User: The target is the ribonuclease VapC from Pseudomonadota.

Target sequence: MKYLLDTNAISHALKFPAGPVGRRLFEEDADALCTSIVVVAELRFGYMRRGSERLKRDVETLVGSLDILPWESPAEWKYAELRLALERAGTPIGQMDMLIAAHALALDAVVVTANEREFAQVPGLKVENWERD

Starting minibinder: SYRELYERLRREILEEARERGMSEETIRTLEEIFGMVDEDGDGDDEDDLMTVMLLAKLAYKHFRKQ

Computed backbone of the complex, before any changes:
């Protein structure tokens, strides 16, 4: 089972290292954990906007300890398919969420996120919320 | 205590890393991560200790995979 960590899951683990997300990360095999280059982009924007040198250090240390996977084929096929499905269902989700969902579908990975209701609208996507404990 | 857990984890990770023959660069990186608890303060805050332990264990697992 491969877990693709969304932006808010990583942020939660840094804010609450003894919390349920942090504990689950501590316990999982390194081979099971990854994140998307799209997620890293969001995390970098977040600490640049906040101006926190401590958050920058913590973010860079954590993501440097994960497999940061490139967004590449067949993610573009998954993106087109899921975007069309969401349009037809009338249930749009955020642009970055669509990129992350497409990435997870291409990898056959579980998205780990606090936004489980939004990601659950994507057909065929496996979603877990590690904040619930 | 979290301080005792931190010291045990630090010792165990660094000893295992050396026993496995990890590079000096890798061991230095692990030491730098553990040292983050000391960088800006008097560093026994439970949140700082837990953050550093989480980061160090994730980094070690990543290096071990490679």

Model: Every structure and binding outcome here is computed, not measured, and reflects how a prediction judges the interface.

User: Characterise the first round's binding outcome, for E39L/L54K.

Model: Predicted binding is severely impaired, and the variant cannot be placed reliably. The binder's Glu39 had a salt bridge with target Arg57, while its Leu54 lay against target Pro17, Gly22 and Phe26. Removing an ion pair and pushing a charge into a nonpolar patch could both hurt. The starting design remains the running best.

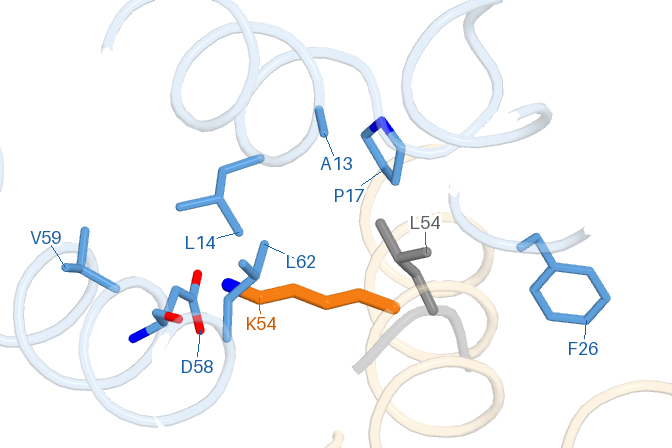
L54K laid onto the earlier pose near target Leu14, Pro17 and Phe26, with the old side chain gray, the new one orange and target residues blue. Each close-up shows one of several predicted models, with close polar atoms joined by dashes; some don't hold up in repeat predictions, and the text doesn't count them.

User: Imagine a version differing from the running best only by M36P. How would its affinity compare?

Model: Predicted affinity is far lower, with no dependable binding pose. Met36, in the binder's second helix, rested against target Arg57. Proline lacks both that reach and the backbone hydrogen a helix needs, so it probably distorts this segment.

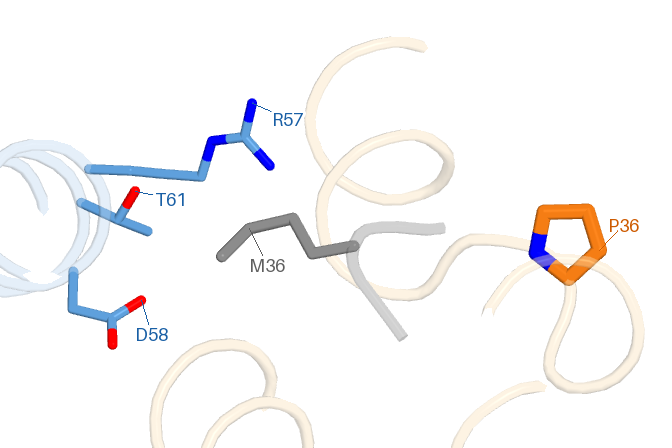
M36P laid onto the earlier pose near target Arg57, Asp58 and Thr61.

User: Verdict on T51L?

Model: Highly beneficial, as predicted. Thr51, in the binder's third helix, only grazed target Leu14, Pro17 and Asp58, whereas leucine nestles against Leu14 and Pro17. The binder's Leu54 also gains target Leu25, though its Leu55 loses target Asp58. A larger, greasier side chain seems to fill an underused hydrophobic spot. This becomes the running best.

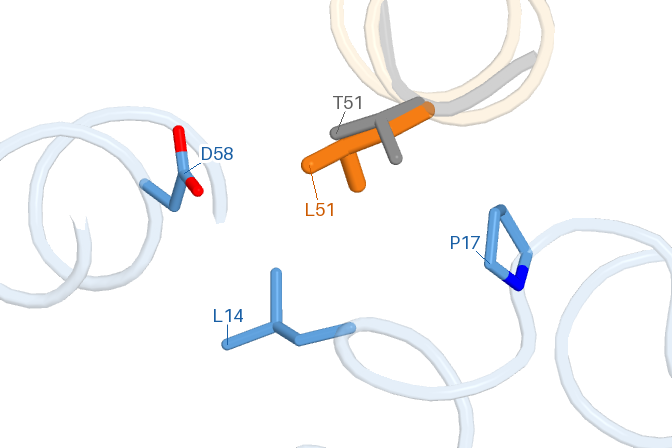
T51L beside target Leu14, Pro17 and Asp58.

User: If L51Y were made, would binding suffer?

Model: Yes, predicted binding suffers badly. Tyrosine keeps target Pro17 but loses Leu14, and the pose shifts. The binder picks up contacts with target Pro17, Ala18 and Phe26, but its second helix loses contacts with target Arg57 and Thr61. The ring appears too bulky for this spot, so leucine stays.

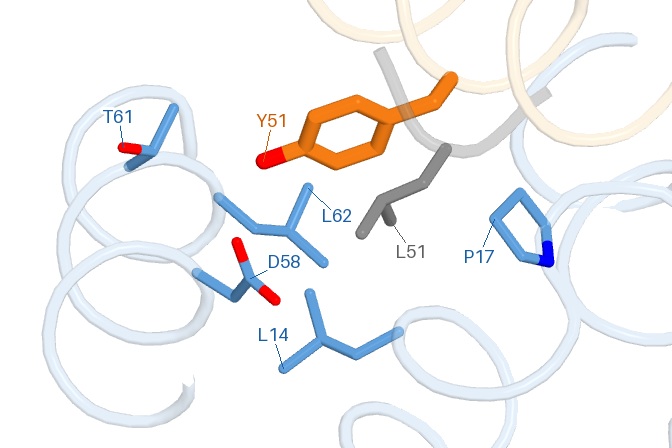
L51Y with target Leu14, Pro17, Asp58, Thr61 and Leu62.

User: How's binding affected by E39Y/L51Q?

Model: Very negatively in the prediction, which finds no convincing pose. Tyrosine cannot reproduce the binder's salt bridge from Glu39 to target Arg57, and glutamine brings a polar amide where leucine met target Leu14 and Pro17. Either could be responsible, and neither is kept.

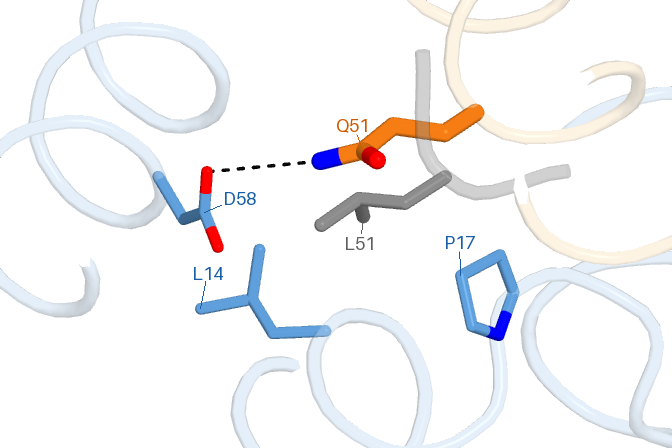
L51Q beside target Leu14, Pro17 and Asp58.

User: Characterise the outcome of M50Q/K61L.

Model: Predicted binding is impaired. The binder's Gln50 touches target Pro17 and Ala18 just as methionine did. Its Lys61, however, hydrogen bonded to the backbone of target Leu25, Phe26 and Glu28, while leucine merely brushes Glu28 and Ala30. Binder Leu54 also loses target Leu25. The missing hydrogen bonds are the likelier cause, though the edits are not separated.

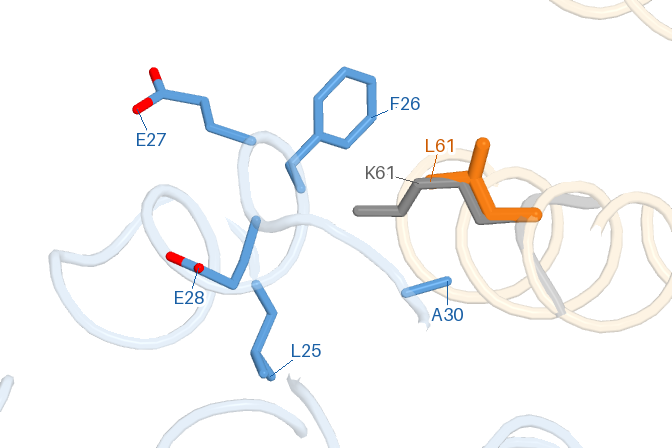
K61L near target Leu25, Phe26, Glu28 and Ala30.

User: How would affinity with L58Q/K65L compare to the running best?

Model: Expected affinity is much lower. The binder's Leu58 touched target Leu25 and Leu62, and glutamine retains only Leu62. Leucine at binder position 65 still meets target Ala30 and Asp31 but forfeits lysine's salt bridge to Asp67. Binder Leu54 loses target Gly22 too. Weaker hydrophobic contact and lost charge pairing may both contribute.

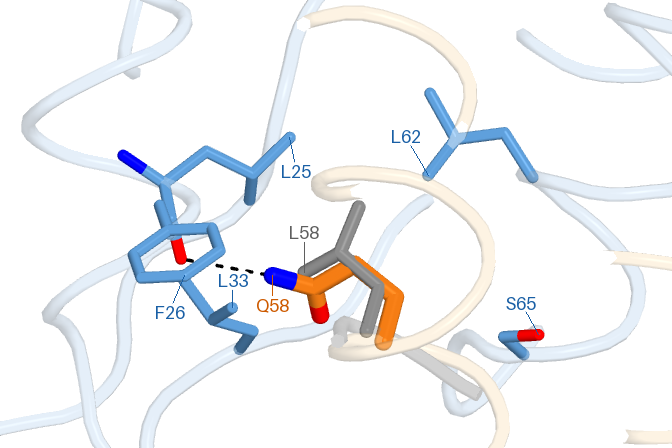
L58Q among target Leu25, Phe26, Leu33, Leu62 and Ser65.

User: Verdict on D42N/D48E?

Model: Neutral, by prediction. Binder position 42 lies in a loop and makes no lasting target contact either way. The longer Glu48 trades aspartate's salt bridge to target Arg54 for one to Arg57, while binder Asp40 loses its own to Arg57. The charges seem simply to change partners, and the running best stands.

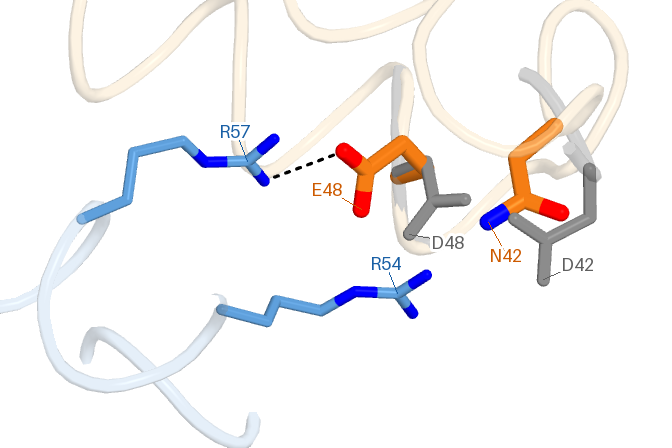
D42N/D48E with target Arg54 and Arg57.

User: Would binding suffer with E39V/K61E?

Model: Yes, the computed loss is large. The binder's Val39 gives up the salt bridge to target Arg57, as does neighbouring Asp40. Its Glu61 touches target Ala30 but cannot donate lysine's hydrogen bonds to backbone carbonyls. Binder Lys57 takes over those to target Phe26 and Glu28, apparently not enough, and binder Leu54 slips off target Pro17 and Gly22. The blame cannot be divided between the edits.

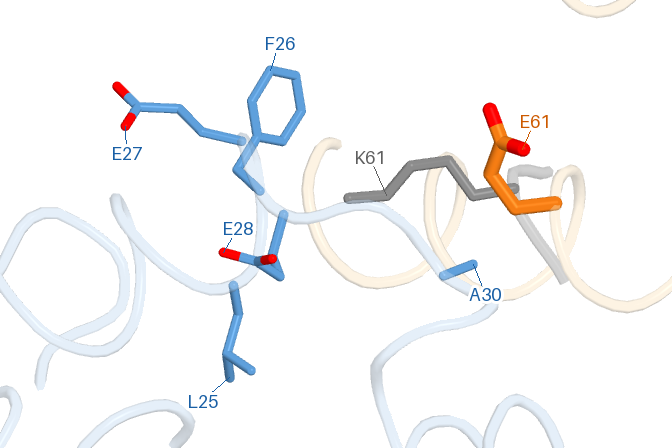
K61E near target Leu25, Phe26, Glu28 and Ala30.

User: What does L9A do to binding?

Model: It has a negative predicted effect. Leu9 reaches from the binder's first helix to target Phe26, and alanine is too short to do so. That suggests covering this aromatic ring matters, even from outside the main binding helix.

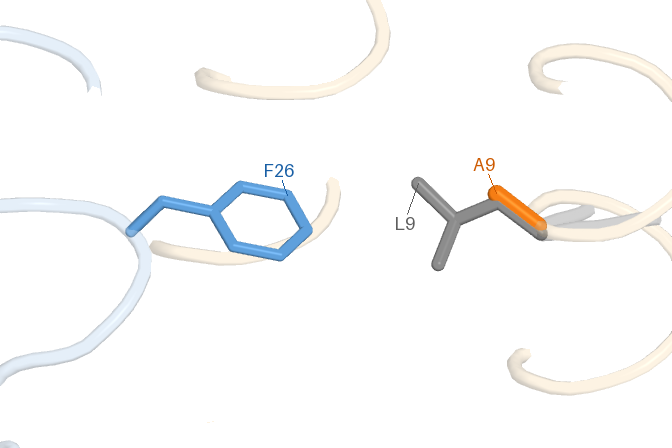
L9A beside target Phe26.

User: Characterise the outcome of D48W.

Model: Modelled binding is impaired. The binder's Asp48 formed a salt bridge with target Arg54. Tryptophan still leans on that arginine, but its bulk seems a poor substitute for a complementary charge, which fits glutamate being tolerated here.

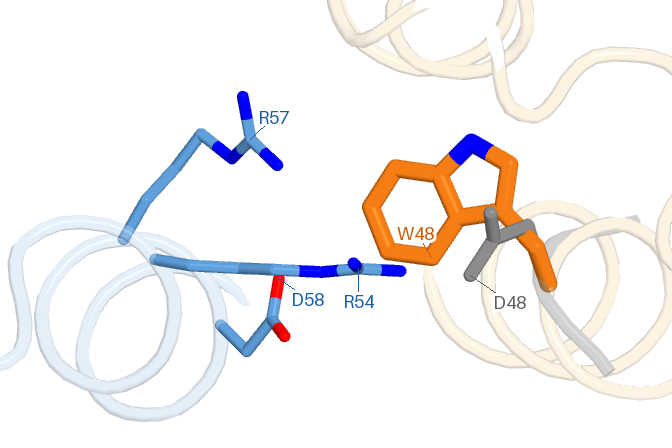
D48W near target Arg54, Arg57 and Asp58.

User: Imagine the running best with only L51M. How would affinity compare?

Model: Predicted affinity is far lower. Methionine touches target Leu14 and Pro17 just as leucine does, so the contacts do not explain the drop. Perhaps leucine's branched shape fits more snugly than a flexible, unbranched chain.

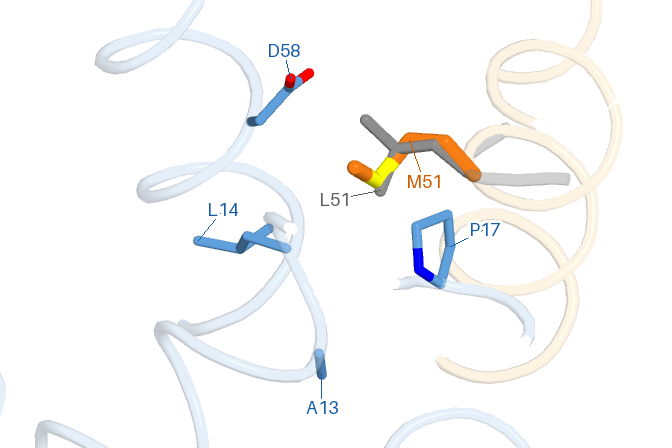
L51M beside target Ala13, Leu14, Pro17 and Asp58.

User: Verdict on H62L?

Model: Strongly detrimental in the prediction. The binder's His62 lay against target Ser65 and Leu66, and leucine keeps only Ser65. Binder Ala59 loses its backbone hydrogen bond to that serine, and binder Leu54 leaves target Pro17 and Gly22, although binder Lys61 gains target Ala30. Histidine may help seat the whole third helix.

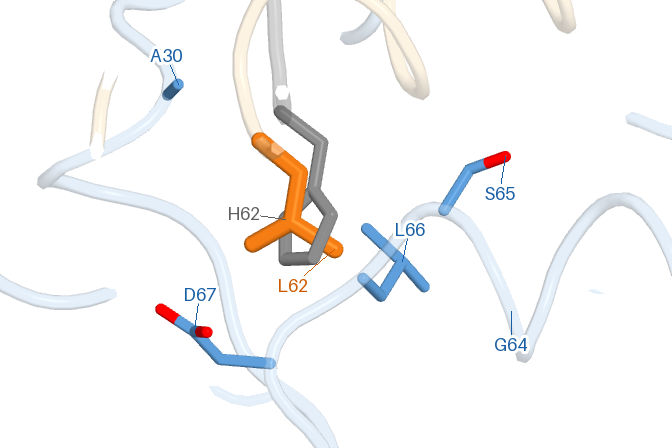
H62L near target Gly64, Ser65, Leu66 and Asp67.

User: If M36D were made, would binding suffer?

Model: Yes, predicted binding suffers greatly. Although target Arg57 is positive, aspartate fails to engage it where methionine did. The binder's Glu39 also loses its salt bridge to Arg57, and its Asp40 loses those to target Arg54 and Arg57. A long nonpolar side chain here may steady the arginine for its acidic partners.

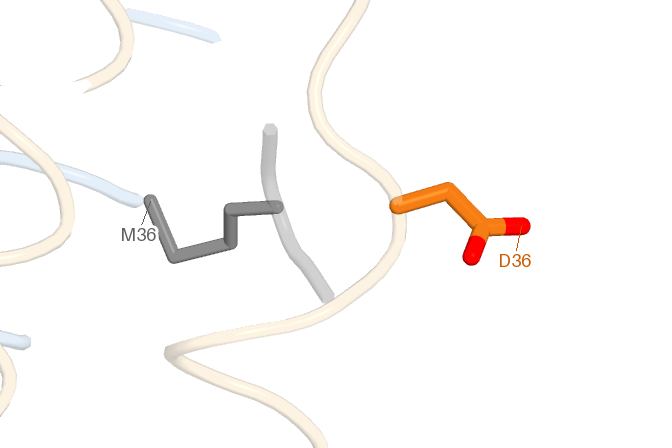
M36D, with the old binder laid onto the new pose and no target residue close enough to draw.

User: How's binding affected by M36F/M50A?

Model: Positively, according to the prediction. The binder's Phe36 keeps target Arg57 and adds Thr61. Its Ala50 retains target Pro17 but gives up Ala18, and its Leu55 regains target Asp58. The broad ring plausibly offers more nonpolar surface, but neither edit appears alone, so the credit belongs to the pair. Both join Leu51 in the running best.

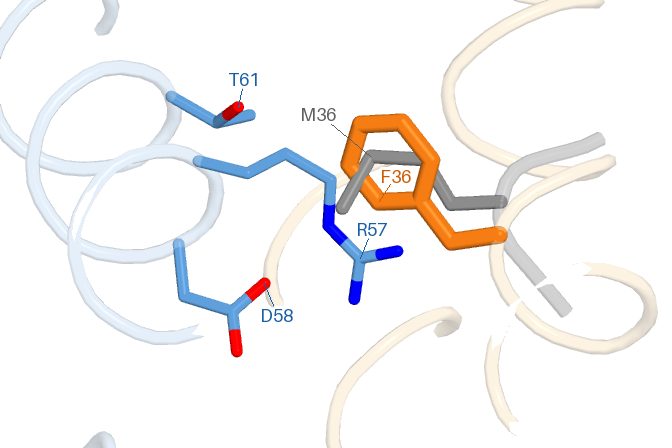
M36F against target Arg57, Asp58 and Thr61.

User: Characterise the outcome of K65R.

Model: Predicted binding is essentially unchanged. The binder's Lys65 touches target Ala30 and forms salt bridges with Asp31 and Asp67. Arginine preserves these and lies closer against Asp31. Either positive side chain seems to suit this acidic patch, and lysine stays.

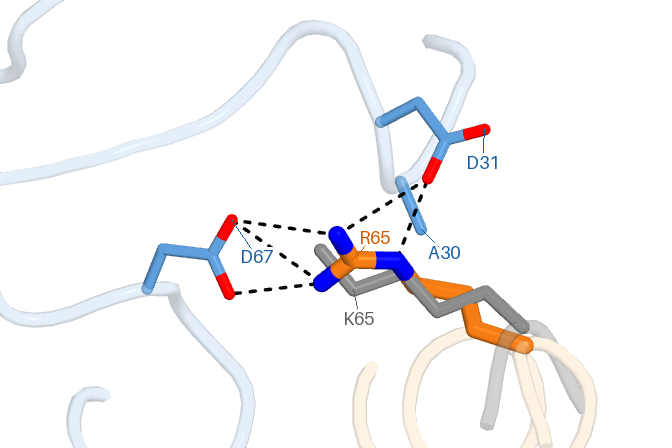
K65R with target Ala30, Asp31 and Asp67.

User: How would affinity with D42E/K65R compare?

Model: Expected affinity is comparable to the running best. The binder's Arg65 again pairs with target Asp31 and Asp67, and lengthening the acid at loop position 42 creates no persistent target contact. Neither edit is carried forward.

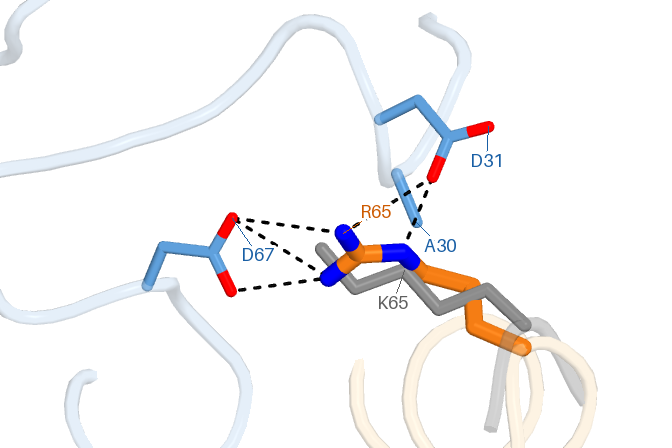
K65R facing target Ala30, Asp31 and Asp67.

User: Verdict on E12R/D42E?

Model: Neutral, as computed, leaving the running best as it is. Neither binder position engages the target consistently before or after, which probably explains why even reversing a charge in the first helix matters little.

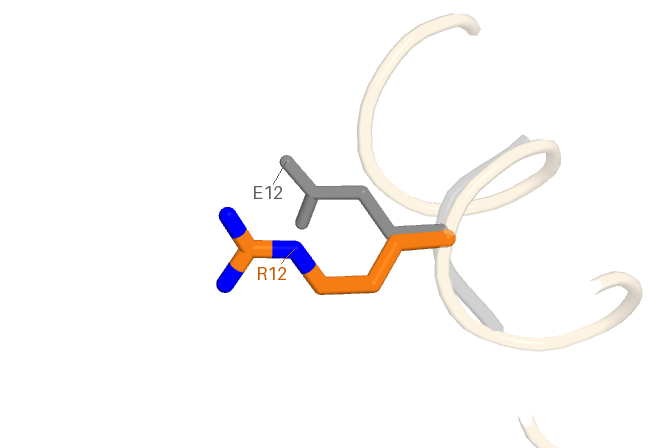
E12R, with no target residue close enough to draw.

User: Would binding suffer with E39Q/K65R?

Model: No, it is predicted to hold steady. The binder's Gln39 replaces the salt bridge to target Arg57 with a hydrogen bond, so a polar partner seems sufficient there. Its Arg65 keeps target Asp31 and Asp67, while coming near the like charge of target Lys2. The pair is not adopted.

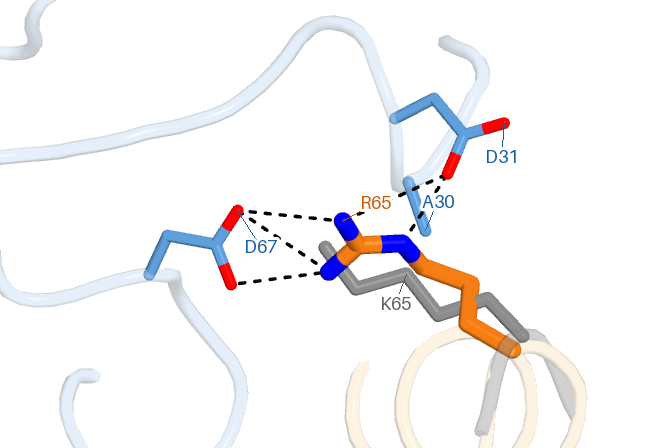
K65R near target Ala30, Asp31 and Asp67.

User: Which design is best overall, and what does this target want?

Model: The best carries M36F/M50A/T51L, with a confidently modelled interface and predicted binding far better than the start.

Final sequence: SYRELYERLRREILEEARERGMSEETIRTLEEIFGFVDEDGDGDDEDDLALVMLLAKLAYKHFRKQ

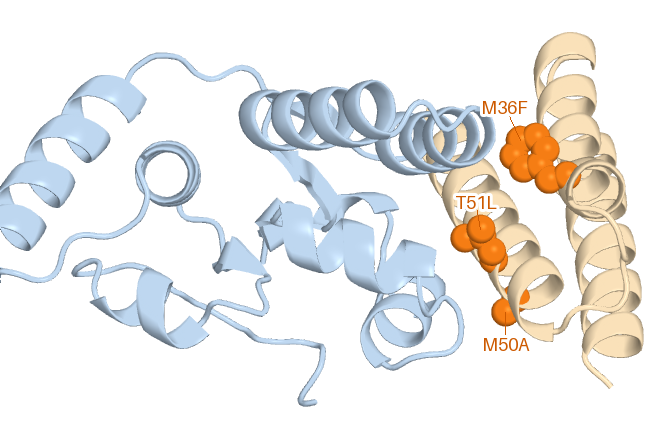
The final complex, with the target pale blue, the binder pale orange and side chains that differ from the start as orange spheres.

The predictions favor a leucine-rich third helix on the binder. Position 51 prefers leucine, against target Leu14 and Pro17, to threonine, methionine or tyrosine. Binder Leu54, Leu55 and Leu58 cover the surface around target Leu25, Phe26 and Leu62, with binder Leu9 helping at Phe26. Position 36 suits a large nonpolar side chain against target Arg57, with phenylalanine best when paired with Ala50.

Around this core, they favor binder acids at 40 and 48 and glutamate or glutamine at 39, facing target Arg54 and Arg57. They also favor binder Lys61 for backbone hydrogen bonds, His62 against target Ser65, and lysine or arginine at 65 for target Asp31 and Asp67. Binder positions 12 and 42 tolerate the edits tried.

They argue against proline or aspartate at 36, alanine at 9, tryptophan at 48 and leucine at 62. On the weaker evidence of paired edits, they also discourage polar side chains at 51, 54 or 58, hydrophobic ones at 39, and removing the positive charge at 61 or 65.